Q: What are the starting sequences, and how does the binder sit?

A: The target is the formate dehydrogenase F4B subunit from Alphaproteobacteria: MSGGLDEAAFVAALDRVSAARPDLDPLAAGLLAALDLGLPGDSRAFARTFGVEHALVLRALSGLEEAGLVAVTARDGRTQRTRYTTSGSRASVPSPPASSRA

The starting design is a 91-residue minibinder: SKAREIAEKLISEDNDYDEFLELMEEMDELLDEYAKINESFRESATNFRFLLRLFRAAIKENDEEAIEKVMKYSRKLQKIIYERLEKLESQ

Folding the sequences together gives this model.
């Protein structure tokens, strides 16, 4: 459903992920940003939504798994469709010194 | 080469948004061709196409904040692409 993703919210999430992990390429950061916004961790759904080859999504997920940023929860052995979730604390690495005190 | 020239223009800050979009679309076509024959360009091509999709959406919505963020990411990627092209062409 096209109303499920706010473009501004996604770009903001992408920016936050990229600030926390500047070593991630945009596709990997996008996978994390989608999870951060509550989209289901589904490699084929992501590939369709963003017009990216499924095999390349899987490659990016493998890199994220190696980095400890996603955990694979299921994989279809026939299609390689992969289900995944966040691993560790993706929202909690603030770079700025600003605190919630103010 | 044509790809290097486009990468240089995309790294530059002298482009308006429509001009940047046109350059991104040209680079997308070139990277798709390089990716067919060179593994090191497949990830670059995919990431660039992902950014191009976001840029089109941001332009359509006239969301200047989103446009500028995508341009920033595109410039980072283009510097990497330029370095790879330079290396390839210096052999």
């Amino acid at each position: 459903m096209s109303g499920g993703l706010d473009e501004a919210a996604f770009v903001a999430a992408l920016d936050r992920v990229s600030a926390a992990r500047p070593d991630l390429d945009p596709l990997a950061a996008g996978l994390l940003a989608a999870l951060d916004l509550g989209l289901p961790g589904d490699s084929r759904a992501f590939a369709r939504t963003f017009g990216v080859e499924h095999a390349l999504v899987l490659r990016a997920l493998s890199g994220l798994e190696e980095a400890g940023l996603v955990a694979v929860t299921a994989r279809d052995g026939r299609t390689q469709r992969t289900r995944y979730t966040t691993s560790g604390s993706r929202a909690s690495v603030p770079s700025p010194p600003a605190s919630s005190r103010a | 080469s044509k790809a290097r020239e486009i990468a240089e223009k995309l790294i530059s800050e002298d482009n308006d948004y429509d001009e940047f979009l046109e350059l991104m679309e040209e680079m997308d076509e070139l990277l798709d061709e390089y990716a067919k024959i060179n593994e090191s360009f497949r990830e670059s091509a995919t990431n660039f196409r992902f950014l191009l999709r976001l840029f089109r959406a941001a332009i359509k919505e006239n969301d200047e904040e989103a446009i500028e963020k995508v341009m920033k990411y595109s410039r980072k990627l283009q510097k990497i692409i330029y370095e790879r092209l330079e290396k390839l062409e210096s052999q």

All structures and binding effects described here are computed predictions, not measurements. The binder's third helix lies across a largely hydrophobic target patch that includes Phe10, Pro26, Leu27, Phe50 and Leu56. Its fourth helix runs along target Val11, Leu14, Asp15 and Ser18.

Q: Binder Asn47 rests on target Pro26 and hydrogen-bonds to the backbone of Leu27. What does Asn47→Gly do?

A: It ranks worse than the start, and no reliable binding position emerges. Glycine leaves no side chain to fit against the target, and may also loosen the helix.

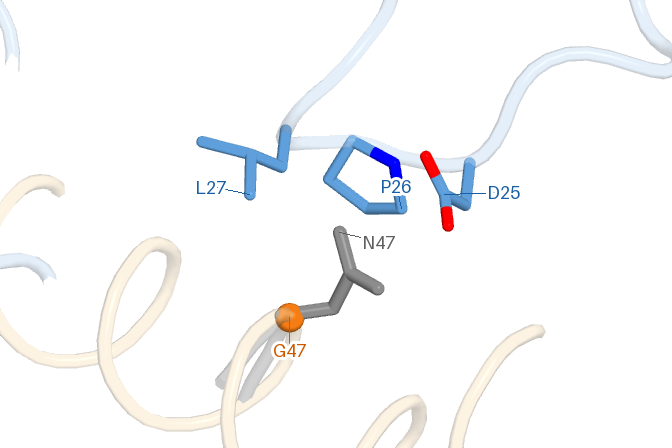
Asn47→Gly near target Asp25, Pro26 and Leu27, overlaid on the earlier pose, with the old side chain gray, the new orange and the target blue. Each close-up shows one of several predicted models, with close polar atoms joined by dashes; some don't hold up in repeat predictions, and the text doesn't count them.

Q: Binder Ala58 has no consistent target contact. How does Ala58→Pro fare?

A: It is predicted to be tolerated, with about the same rank. Proline makes no lasting contact either, but the binder shifts, losing its Glu43 salt bridge to target Arg59 and its Arg53 contact with target Phe50. The starting design stays.

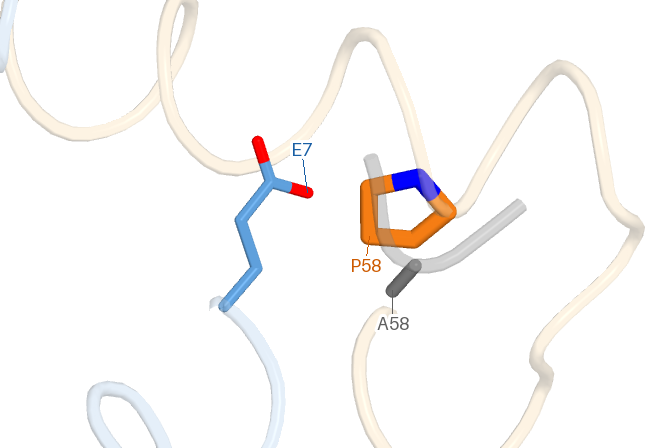
Ala58→Pro, shown with target Glu7.

Q: What about Arg53→Asn, where the arginine lies against target Phe50?

A: This design ranks lower, and its placement is uncertain. Asparagine is probably too short to cover the aromatic ring as arginine does.

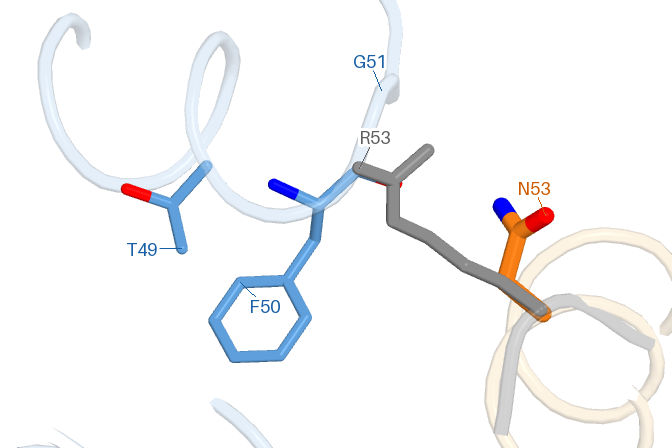
Arg53→Asn on the earlier pose, with target Thr49, Phe50 and Gly51.

Q: Binder Leu51 touches target Pro26. What happens with Leu51→Phe?

A: The mutation is predicted to be harmful, leaving no dependable docking arrangement. The space beside Pro26 may not accommodate a larger side chain.

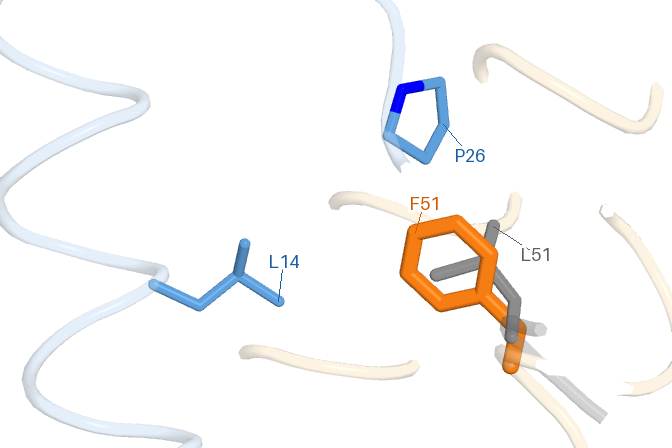
Leu51→Phe beside target Leu14 and Pro26.

Q: The binder's Phe50 nestles among target Phe10, Pro26, Leu27, Gly30 and Phe50. And Phe50→Leu?

A: It is predicted to be harmless but no improvement, so phenylalanine stays. Leucine keeps only the contacts with target Pro26 and Phe50, which suggests that a smaller hydrophobic group can suffice.

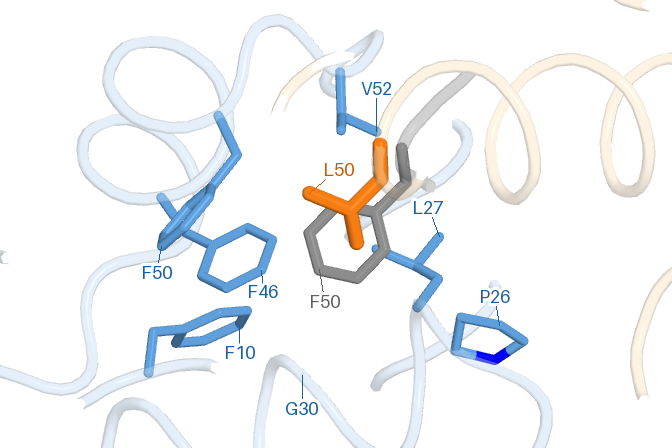
Phe50→Leu among target Phe10, Pro26, Leu27, Gly30, Phe46, Phe50 and Val52.

Q: What does Asn47→His do at the position contacting target Pro26 and Leu27?

A: It is inferior by the score, and the binder cannot be placed with confidence. Histidine can form hydrogen bonds, but its ring probably fits poorly where the amide sat.

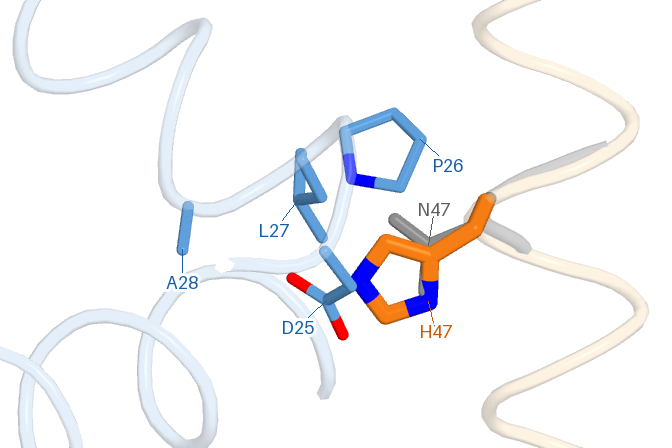
Asn47→His on the earlier pose, with target Asp25, Pro26, Leu27 and Ala28.

Q: Binder Arg42 only grazes target Leu56. How does Arg42→Leu compare?

A: It ranks far higher and becomes the best design so far. Leu42 settles against target Leu56, and binder Lys72 gains a salt bridge to target Asp15. Leucine likely suits its hydrophobic neighbor better, and losing a positive charge near target Arg59 may also help.

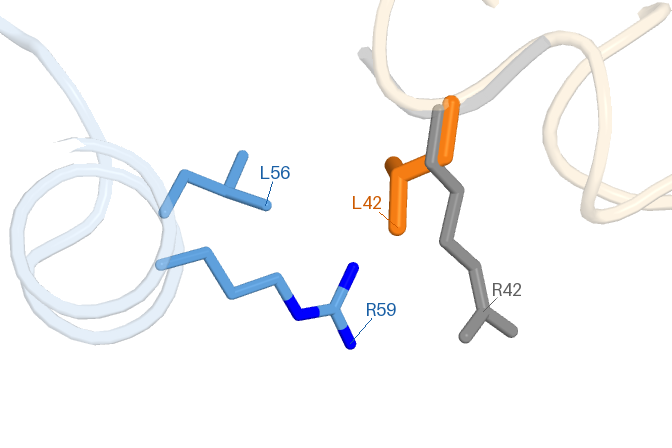
Arg42→Leu with target Leu56 and Arg59.

Q: With Leu42 in place, binder Asn47 touches target Asp25 as well as Pro26 and Leu27. What about Asn47→Phe?

A: This is predicted to be highly damaging, with no trustworthy binding position. A bulky ring probably crowds the site, and it cannot hydrogen-bond to the target backbone as the amide does.

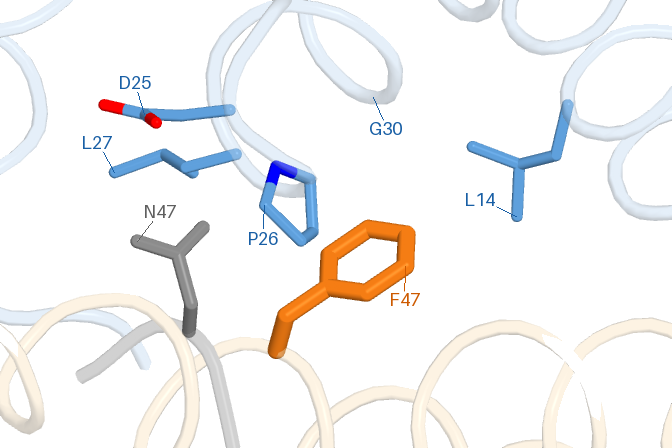
Asn47→Phe with target Leu14, Asp25, Pro26, Leu27 and Gly30.

Q: Binder Lys69 lies on target Val11 and forms a salt bridge with Asp15. What follows from Lys69→Asp?

A: The design ranks far worse, and its docking becomes uncertain. Aspartate likely repels target Asp15 and lacks the long carbon chain that covered Val11.

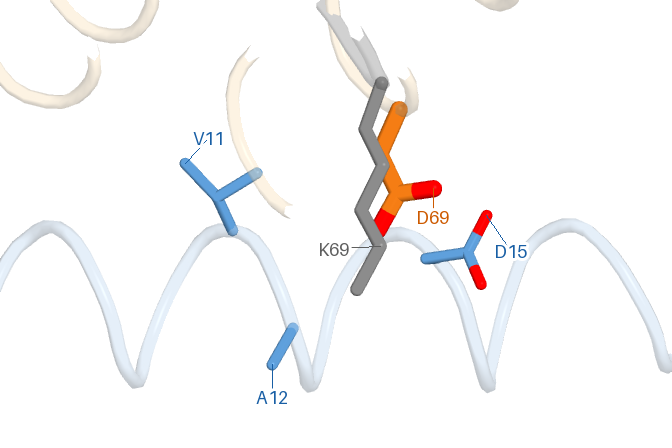
Lys69→Asp facing target Val11, Ala12 and Asp15.

Q: Binder Ala66 also touches target Val11. How does Ala66→Ser do?

A: It is predicted to be advantageous, and the design with Leu42 and Ser66 is now the best so far. Serine remains small and still touches Val11, so the contacts do not explain the gain.

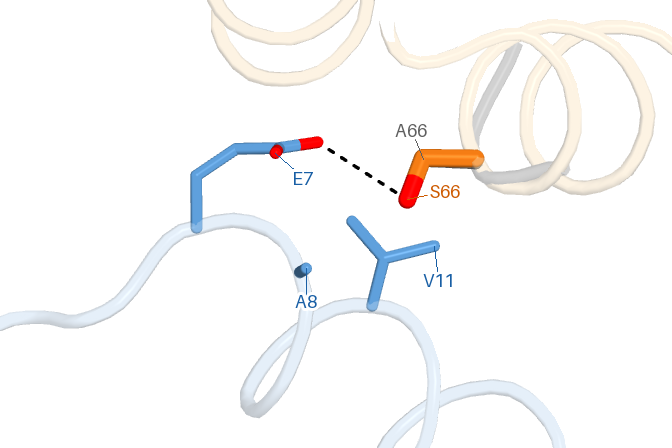
Ala66→Ser near target Glu7, Ala8 and Val11.

Q: What about Thr46→Gly, where the threonine rests on target Leu56?

A: The rank is about the same, and Thr46 is kept. Glycine hardly reaches Leu56, and binder Leu42 loses its contact there too. Binder Phe50 picks up target Val52, which may compensate.

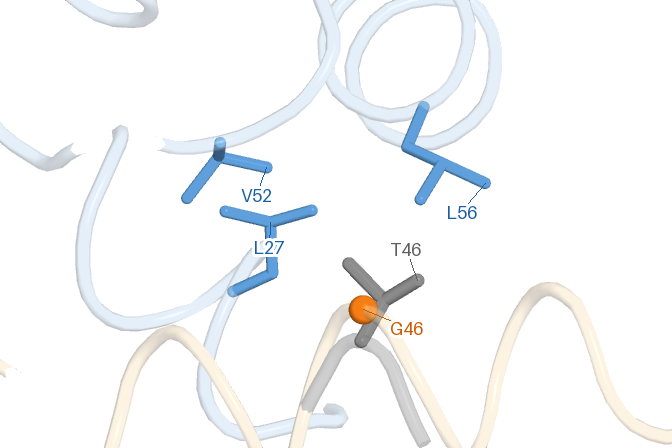
Thr46→Gly with target Leu27, Val52 and Leu56.

Q: How does Asn47→Ser fare against target Asp25, Pro26 and the Leu27 backbone?

A: It ranks far lower. Yet serine keeps the Pro26 contact and the Leu27 hydrogen bond and adds a hydrogen bond to Asp25, while binder Phe50 reaches target Val52. These contacts don't account for the drop, though asparagine's exact size and shape may matter.

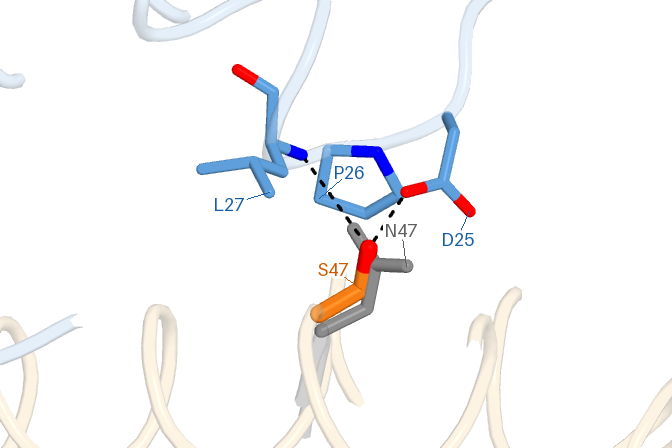
Asn47→Ser beside target Asp25, Pro26 and Leu27.

Q: And Lys69→Arg, replacing the lysine that meets target Val11 and Asp15?

A: The mutation is predicted to be very harmful. Arginine keeps both contacts, including the salt bridge, and adds target Ala12. However, binder Tyr73 loses its hydrogen bond and packing with Asp15, touching target Leu14 and Pro26 instead. The bulkier charged group may disturb the arrangement around Asp15.

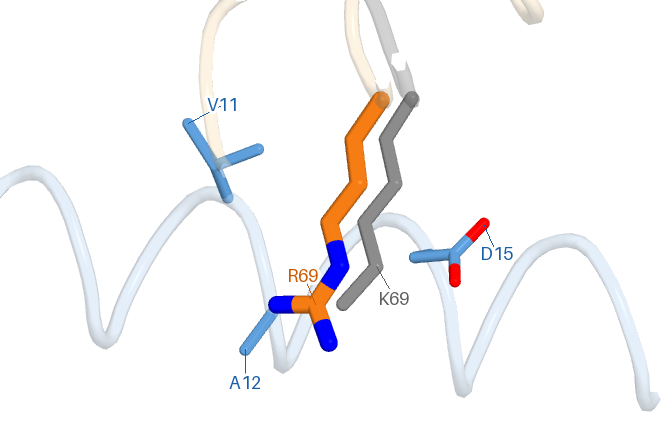
Lys69→Arg with target Val11, Ala12 and Asp15.

Q: What does Asn47→Leu do where the amide meets target Asp25, Pro26 and Leu27?

A: It is far inferior by the score and yields no convincing docked position. Leucine is roughly similar in shape but nonpolar, so this site appears to need polarity as well as fit.

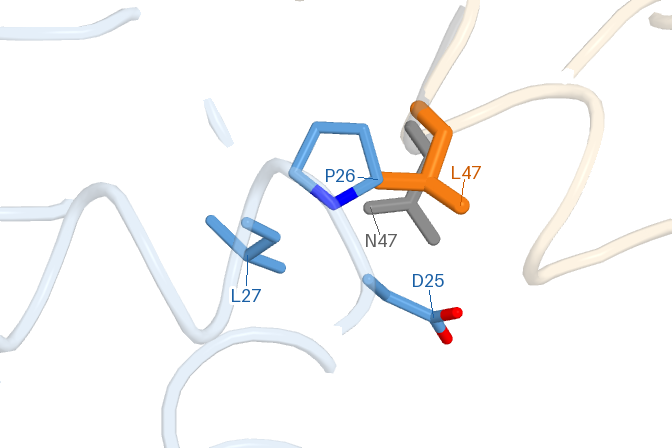
Leu47 from Asn47→Leu on the earlier pose, with target Asp25, Pro26 and Leu27.

Q: What happens with Leu51→Arg, at the leucine touching target Pro26?

A: It ranks much worse, with the binder's position unresolved. Like phenylalanine, arginine may be too large here, and it also brings charge to a nonpolar contact.

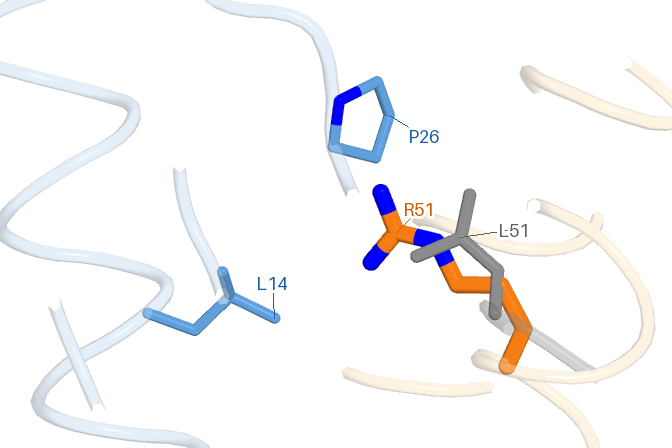
Leu51→Arg near target Leu14 and Pro26.

Q: Binder Tyr73 hydrogen-bonds to target Asp15 and lies against it and Ser18. How does Tyr73→Thr compare?

A: It is predicted to be damaging. Threonine touches target Pro26 instead, and binder Lys76 loses its hydrogen bond to the backbone of target Pro22. Tyrosine's length is probably what brings a hydroxyl within reach of Asp15.

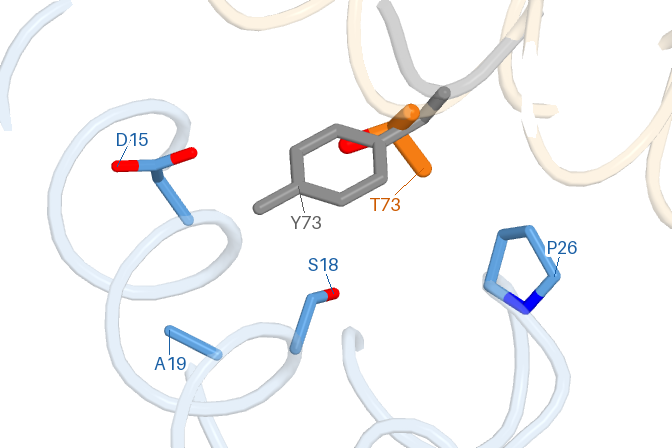
Tyr73→Thr with target Asp15, Ser18, Ala19 and Pro26.

Q: Binder Leu42 sits against target Leu56. What about Leu42→Asp?

A: This ranks lower than the best design so far. Aspartate forms a salt bridge with target Arg59, and binder Arg53 gains a contact with target Gly51, but position 42 no longer packs against Leu56. Hydrophobic contact seems worth more here than a charge pair.

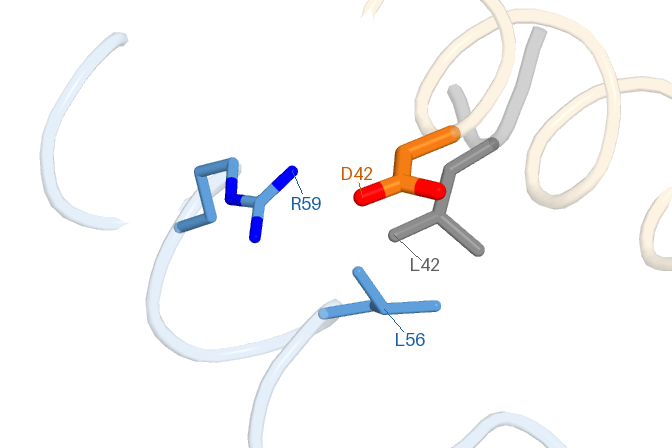
Leu42→Asp with target Leu56 and Arg59.

Q: Asp63, in a binder loop, just brushes target Ala8. What does Asp63→Asn do?

A: It is predicted to be tolerated, with no real change in rank, and is not carried forward. Asparagine is just as loosely in touch with Ala8, while binder Tyr73 adds a contact with target Leu14. Charge probably matters little at this edge.

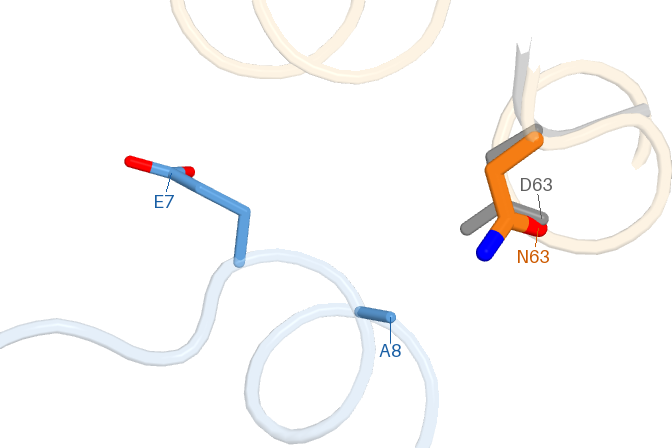
Asp63→Asn near target Glu7 and Ala8.

Q: Which design is best overall?

A: The one carrying Arg42→Leu and Ala66→Ser ranks far better than the start and has a confidently predicted interface: SKAREIAEKLISEDNDYDEFLELMEEMDELLDEYAKINESFLESATNFRFLLRLFRAAIKENDEESIEKVMKYSRKLQKIIYERLEKLESQ

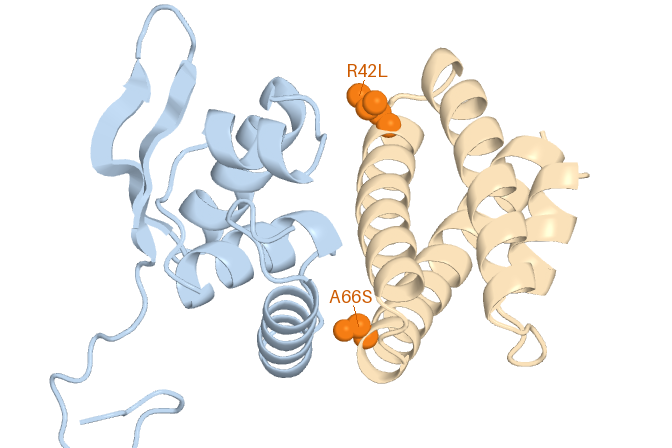
The final complex, with the target pale blue, the binder pale orange and the side chains that differ from the start as orange spheres.

Q: What does this target want from a binder?

A: On the third helix, the predictions favor Asn47 against target Asp25, Pro26 and Leu27, since all five replacements rank lower. They favor leucine at binder position 42 for target Leu56, leucine at 51 for Pro26, and a long arginine at 53 over target Phe50. Binder Phe50 fills the hydrophobic center, although leucine ranks similarly. Binder Glu39 and Glu43 pair with target Arg59.

On the fourth helix, they favor a small serine at 66 beside target Val11, with Lys69, Lys72 and Tyr73 gathered around target Asp15. Binder positions 46, 58 and 63 each tolerate the one mutation tried.

The predictions argue against charge at 42, larger side chains at 51, and short polar replacements at 53 or 73. They also disfavor seemingly conservative swaps such as Asn47→Ser and Lys69→Arg, because keeping a hydrogen bond or salt bridge does not ensure that predicted binding is preserved.